The surface this binder covered on its target, an S100 protein from Amniota, was a mostly hydrophobic face formed by the first and last helices, with polar and charged side chains around its rim.

Target sequence: QVKMSPTQMESCMETVVNIFHQYSVRQDHFDKLSKKEMSQLVHKQFPNWLKEQKNPKAIEELFKQLDQDQDNQLSFGEFMVFICKLTIATHEHIHQEGDDGHAHHQH

Starting binder, a 93-residue minibinder: SAKLSEDEILSKVSNAFNAAVDAVNKANGGKGRARNFDEIDPSPENQEIVRAAFEEPLLGDPEEVKDPRLLLVALFVIALAQYYFYWRRRRAQ

This is the structural model for those sequences.
């Protein structure tokens, strides 16, 4: 190894960027995700989120909510809104299931 | 209210990306006008403009940033956007 290793957070950020571009470049539009590409990404990378949705149109509805400029493509910024949504949901899930349910000390 | 909804937090994230595009376009006098965040040239100058443009929509209200969800999301999305420009500069071009 001739270079400094990235931190875990740096690796996480690189992975997010790499995954976005893995699906956006090879299928349709350069640097944007089509509906089909987003569906492929969600099925492969977020199967647990998809399982929890219970709605067979969950990906279509998500795409519609994220596609603010209504060009049927998702920019990186629009994709990041989805990532933030999942981060919030994960944070809430950890507090609901990873906590033993005891009240915190007040002090 | 002091507690933001999930939708309000996500709107702030979307607003930050739009503010960054607007700030870069304004600073560059319309040269190579970017239509979205991905079209911003990843120069160090633009990267600093983007960092500054994220601060107001995400961290500009001291009462709102007491919400740990907003603070977490704001710090994460700022860091990720900064890394995105670094990553784009590192690509062989």

All structures and outcomes here were computed rather than measured, with each effect judged by comparing predicted interfaces.

At the start, the binder's first helix lay against the target's last, around Val81, Cys84, Lys85 and Ile88. Its third helix ran from there across target Met80 and Phe76 to Met13 and Val17, and a binder loop reached in beside target Phe76. Each round was built on the best design so far, which I'll call the reference, and compared with it. All substitutions were in the binder.

Round 1 combined I9L, D38E, L80K and R90H, and for binding to the target the set was predicted to be harmful. The variant had no reliable binding pose, so only the old contacts offered clues. Binder Leu80 had sat among target Met13, Val16, Phe76 and Met80, an oily pocket where a lysine's charge would be costly to bury. That made L80K a plausible culprit, although the binder's Ile9 had also touched target Ile88, and its Asp38 had hydrogen-bonded to the target's backbone.

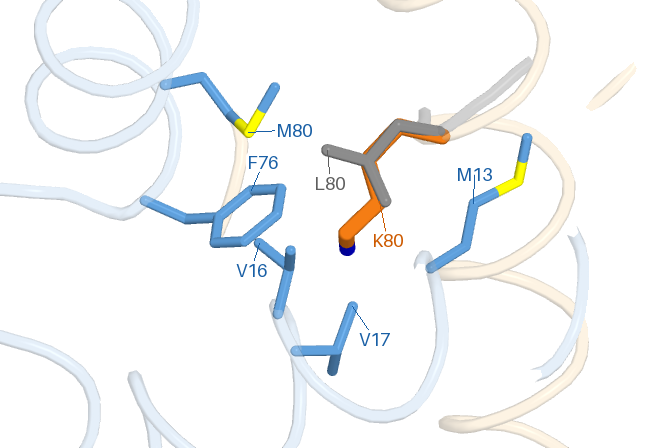
L80K overlaid on the earlier design's pose near target Met13, Val16, Phe76 and Met80, with the old side chain gray, the new one orange and target residues blue. Each close-up shows one of several predicted models, with close polar atoms joined by dashes; a bond that most other predictions lack is treated as absent in the text.

Once R69M, L72M, V73I and A79P were introduced in round 2, the modelled interaction persisted essentially unaltered. On the binder's third helix, Met69 lay against target Ile88 and His91, which arginine had only grazed. Ile73 kept valine's contacts with target Cys84 and Ile88 and added Thr87. Binder Pro79 still touched target Met13, despite proline's tendency to disturb helices, while Met72 found no lasting partner and Val77 lost its contact with target Cys84. Small gains and losses may have cancelled, and the reference stayed.

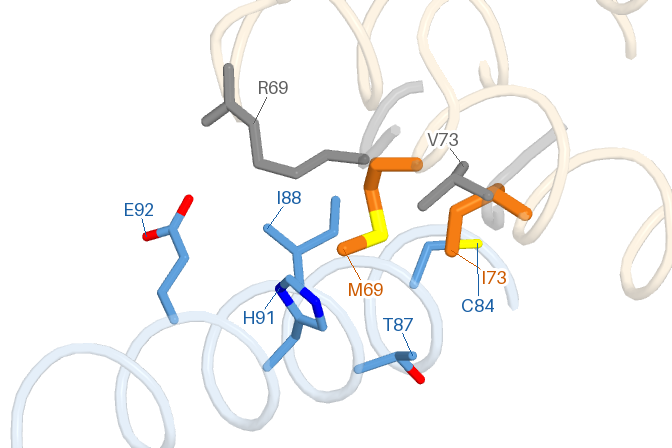
V73I and R69M beside target Cys84, Thr87, Ile88, His91 and Glu92.

Modeling suggested that, upon F17V in round 3, the binder retained about the same affinity. The phenylalanine on its first helix had covered target Gly77 and Met80, whereas the shorter valine reached only Gly77. Binder Phe54 and Val77 now met Met80 instead, so neighbors apparently made up for the missing ring. With no net gain, the substitution was not kept.

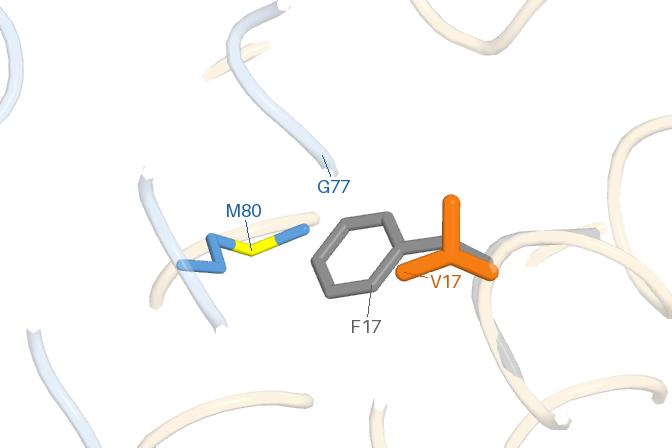
F17V next to target Gly77 and Met80.

After L10W, N18T, R69N and Y84V in round 4, the predicted affinity was lower, and the complex could not be placed with confidence. Binder Leu10 had fitted against target Val81, Cys84 and Lys85, where tryptophan may have been too bulky. Binder Tyr84 had spanned target Val17 and Phe76, a long reach for valine. The other replaced residues had only brushed the target, making them weaker suspects.

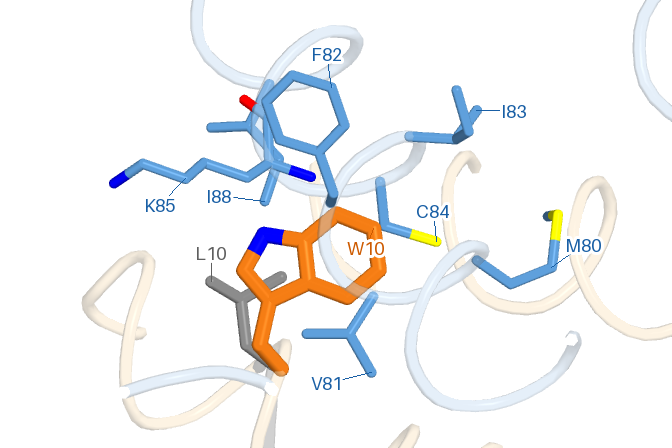
L10W overlaid on the earlier design's pose near target Val81, Cys84, Lys85 and Ile88.

Round 5 tested D38M alone, and its predicted effect on binding was negative. Asp38, in the binder's loop, had rested on target Phe76 and hydrogen-bonded to its backbone. Methionine is longer and a poor hydrogen-bond partner, and with it no dependable pose emerged. I inferred that this spot preferred a short polar group, which would also fit the glutamate in round 1.

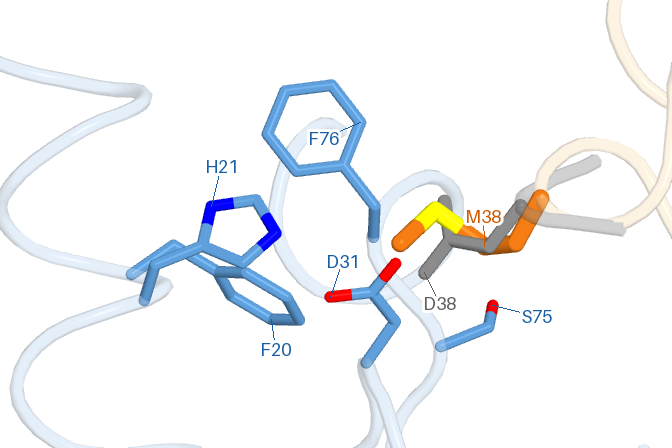
D38M near target Asp31, Ser75 and Phe76.

In round 6, E6L, F37L, Y83R and W87F together proved harmful to computed binding, leaving the binder's position uncertain. Leucine could not continue the salt bridge between binder Glu6 and target Lys85. On the third helix, Tyr83 had lain over target Met13 and hydrogen-bonded to Glu14, while Trp87 had covered target Val17 and His21. Arginine might have paired with Glu14, but any such benefit did not rescue the set.

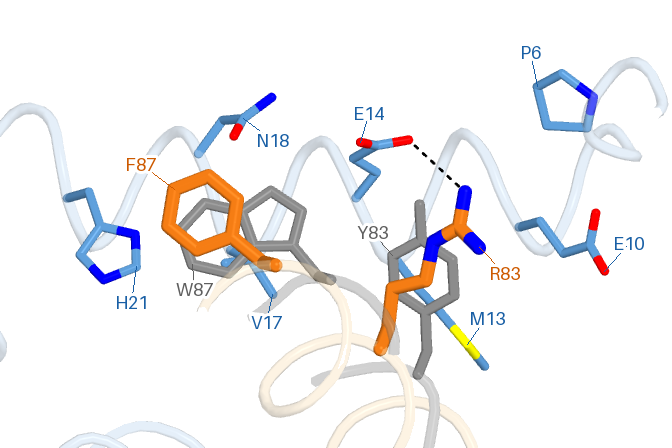
W87F and Y83R facing target Met13, Glu14, Val17 and His21.

Once round 7 brought in E6D, P42F, Y83F and Y84V, the predicted interaction weakened, with no well-defined pose. Aspartate kept the charge at binder position 6 but shortened its reach toward target Lys85. Phe83 lacked the hydroxyl for bonding to target Glu14, and Val84 offered less surface to target Val17 and Phe76. Binder Pro42 had made no regular contact. Even conservative changes can add up, though their shares could not be separated here.

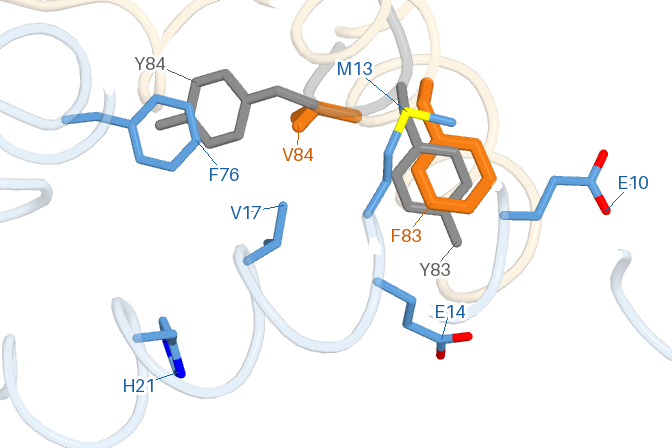
Y83F and Y84V near target Met13, Glu14, Val17 and Phe76.

Round 8 made E6D, N36S, L80F and W87R, upon which the modelled binder lost affinity and had no convincing placement. Phenylalanine kept binder position 80 hydrophobic, but its rigid ring may not have fitted between target Met13 and Met80 as leucine had. The binder also carried the shortened acid again and put a charge where Trp87 had covered target Val17. Its Asn36 had been peripheral.

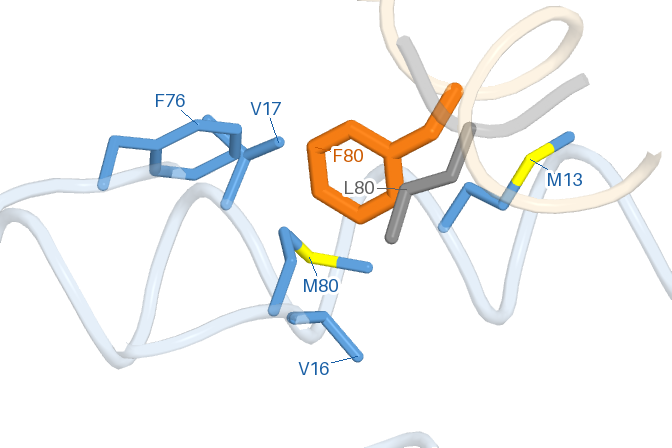
L80F among target Met13, Val16, Phe76 and Met80.

After L10F, Y83I, Y84F and R90L in round 9, the expected affinity was lower, again without a trustworthy pose. As in round 4, an aromatic ring replaced binder Leu10 and may have crowded target Val81 and Cys84. Isoleucine at binder position 83 gave up the hydrogen bond to target Glu14 and added branching near the helix backbone, and position 84 lost its hydroxyl. No single cause could be picked out.

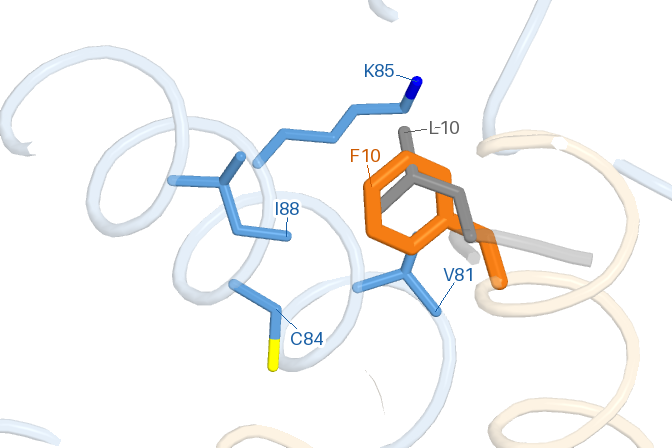
L10F against target Val81, Cys84, Lys85 and Ile88.

Round 10 tried F76L by itself, and the effect on predicted binding was positive. The phenylalanine on the binder's third helix had touched target Met9 and Ile83, whereas leucine contacted target Met13 and Thr87. Binder Pro68 also came against target His91, although the binder's Val13 and Val77 left target Cys84 and its Leu80 left target Phe76. The smaller side chain probably let the helix settle into a better fit. This variant became the reference.

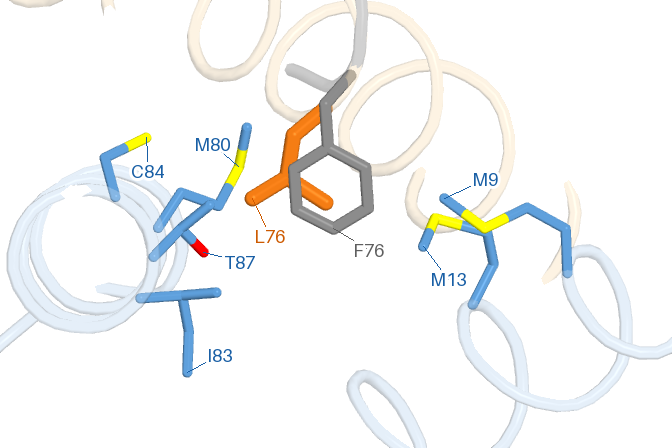
F76L surrounded by target Met9, Met13, Ile83 and Thr87.

Round 11 added A2I, K3R, Y83M and W87M, a set predicted to be beneficial for binding. Binder Met83 kept tyrosine's contacts with target Met13 and Glu14 and extended to Val17. Binder Met87 lay on target Glu14 and Val17, giving up tryptophan's contact with His21 and a hydrogen bond it had made to Asn18. Flexible methionines may have followed this helix surface better than rings did.

Near the binder's N-terminus, Arg3 formed a salt bridge with target Glu92 that lysine had not, while Ile2 stayed clear of the target. The credit could not be divided, and all four substitutions passed into the new reference.

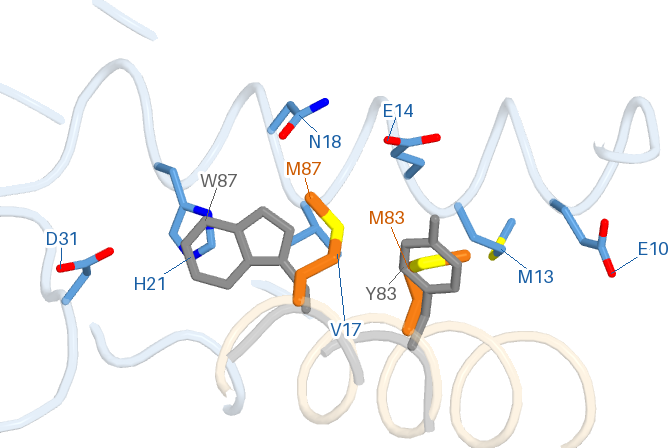
Y83M and W87M along target Met13, Glu14, Val17, Asn18 and His21.

Once E6D, L80F, Y84F and M87V were introduced in round 12, the modelled interaction weakened sharply and no reliable pose remained. The shorter acid opposite target Lys85 and the ring in the Met13 and Met80 pocket both recurred from round 8. Binder Tyr84, which lay on target Phe76, lost its hydroxyl, and valine probably could not match Met87's reach to target Glu14 and Val17.

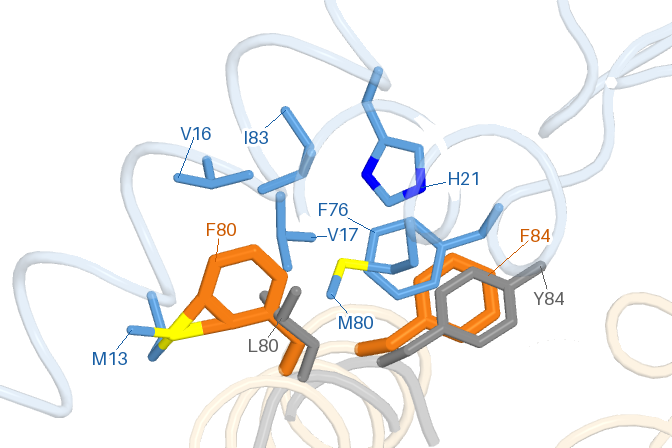
L80F and Y84F near target Met13, Val16, Phe76 and Met80.

With L10W, S14V, D38W and R91H in round 13, modeling suggested that the binder lost a great deal of affinity, and its placement became uncertain. In the reference, binder Asp38 had hydrogen-bonded to target Ser75 and the backbone of Phe76 and Gly77, which tryptophan was unlikely to reproduce. Binder Arg91 had formed a salt bridge with target Asp31, a poor prospect for a shorter, mostly neutral histidine. The suspected crowding at binder position 10 applied too.

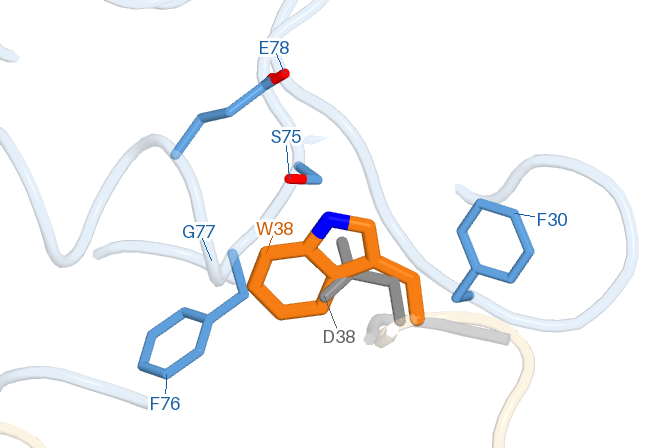
D38W overlaid on the earlier design's pose beside target Phe30, Ser75, Phe76 and Gly77.

After R3K, N36L, R69Y and A81L in round 14, the computed affinity was much lower, with no credible pose. Binder Arg3 and Arg69 had both formed salt bridges with target Glu92. Tyrosine carries no positive charge, and lysine had not made that bridge earlier. Still, Met69 had been tolerated in round 2, so lost charge may not have been the whole story. Leucine at binder position 81 also added bulk where alanine had just skimmed target Met80.

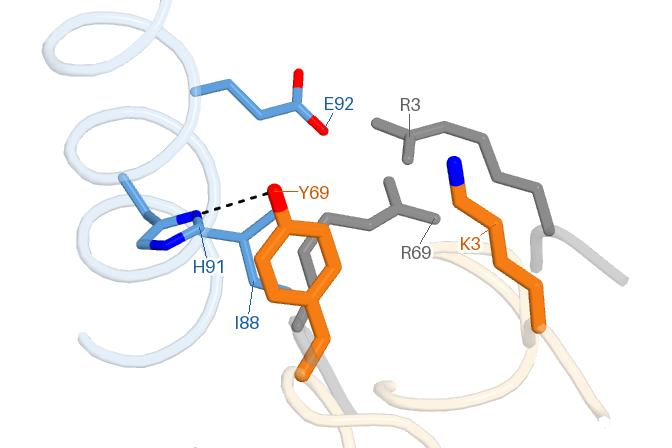
R69Y and R3K near target Ile88, His91 and Glu92.

The predicted effect of R3S, L80F, M83F and Y84V in round 15 was strongly negative, and the binder's pose was unresolved. Serine could not form binder Arg3's salt bridge with target Glu92. The other substitutions reshaped the third helix where it met target Met13, Val17 and Phe76, placing stiff rings at positions 80 and 83 and shrinking position 84. Poor shape matching seemed likely, though no substitution was isolated.

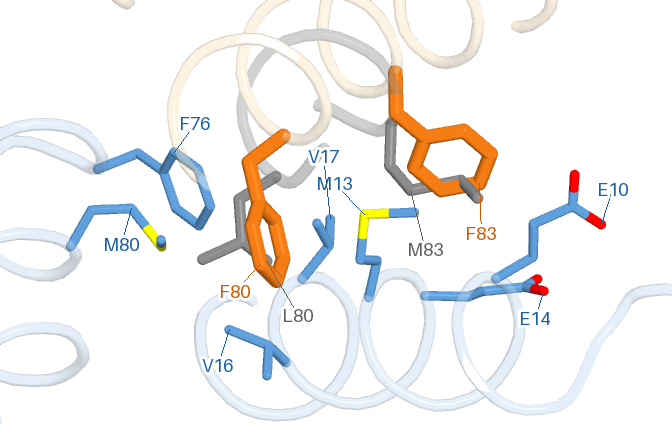
L80F and M83F facing target Met13, Glu14, Val17 and Met80.

Round 16 introduced S14R, N18K, E56R and R88Q, which together were beneficial for predicted binding. On the binder's first helix, Ser14 had hardly reached target Gln68. The longer arginine lay along target Gln68 and Val81 and hydrogen-bonded to the backbone of Gln65. At the end of the third helix, Gln88 hydrogen-bonded to target His21, where arginine had merely grazed His29.

Binder Lys18 and Arg56 had no persistent target partners, and Asp38 lost its bond to target Gly77. The new contacts at the rim plausibly explained the gain, without showing which mattered more. All four substitutions were carried into the reference.

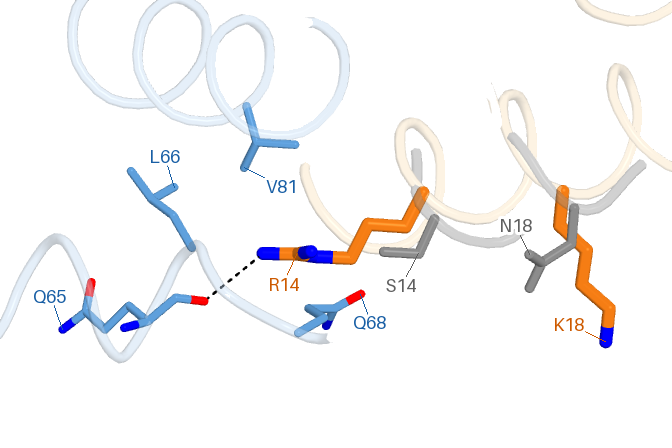
S14R and N18K near target Gln65, Leu66, Gln68 and Val81.

Once L10R was introduced alone in round 17, the predicted interaction weakened drastically, and no dependable pose was found. Binder Leu10 had nestled against target Val81, Cys84 and Lys85. Arginine would put a long, positive side chain on that nonpolar patch, beside a lysine of like charge. Since the tryptophan and phenylalanine variants had also lost ground, the site probably called for both modest size and hydrophobicity.

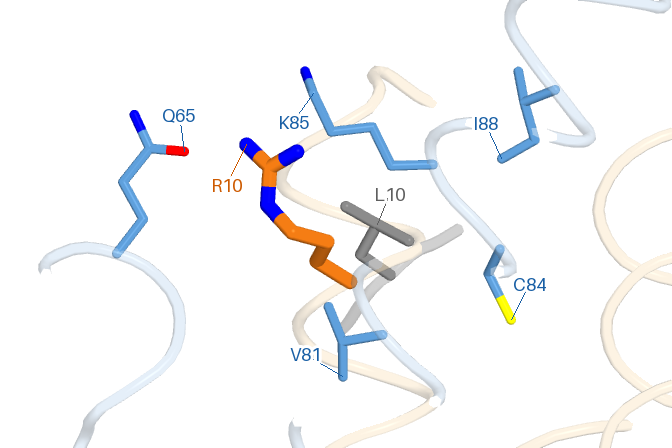
L10R beside target Val81, Cys84, Lys85 and Ile88.

The best design overall came from round 16 and carried A2I, K3R, S14R, N18K, E56R, F76L, Y83M, W87M and R88Q. Its predicted binding was far better than that of the starting binder, and its interface was modelled with confidence.

Final sequence: SIRLSEDEILSKVRNAFKAAVDAVNKANGGKGRARNFDEIDPSPENQEIVRAAFERPLLGDPEEVKDPRLLLVALLVIALAQMYFYMQRRRAQ

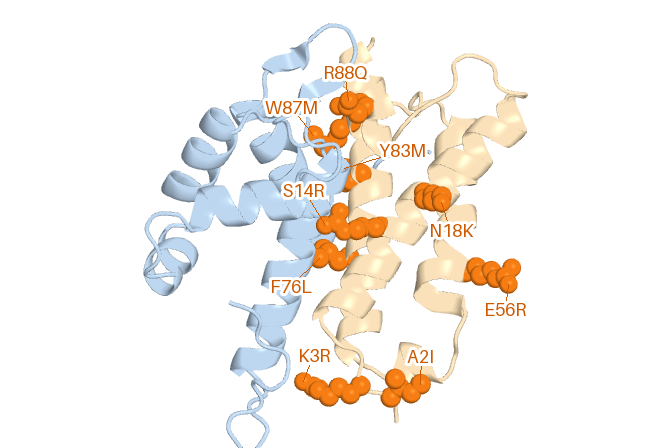
The whole final complex, with the target pale blue, the binder pale orange and side chains that differ from the start as orange spheres.

For this target, the predictions favored a core of medium-sized hydrophobic side chains. That meant binder Leu10 on target Val81 and Cys84, Leu76 on target Met13 and Thr87, and Leu80 among target Met13, Val16 and Met80. The best design also had methionines at binder positions 83 and 87 along target Glu14 and Val17, and Tyr84 against target Phe76. Binder positions 17 and 73 tolerated other hydrophobic residues.

Around that core, the predictions favored polar groups of suitable reach. Binder Asp38 stayed short beside target Ser75, although its hydrogen bonds varied between models. Binder Glu6, Arg69 and Arg91 paired with target Lys85, Glu92 and Asp31, respectively, while binder Arg14 and Gln88 bonded to the target's Gln65 backbone and His21.

The clearest things to avoid, each tested alone, were arginine at binder position 10 and methionine at 38. On evidence from combined substitutions only, the predictions also argued against rings at 10 or 80, a charge at 80, shortening Glu6 and replacing Tyr84.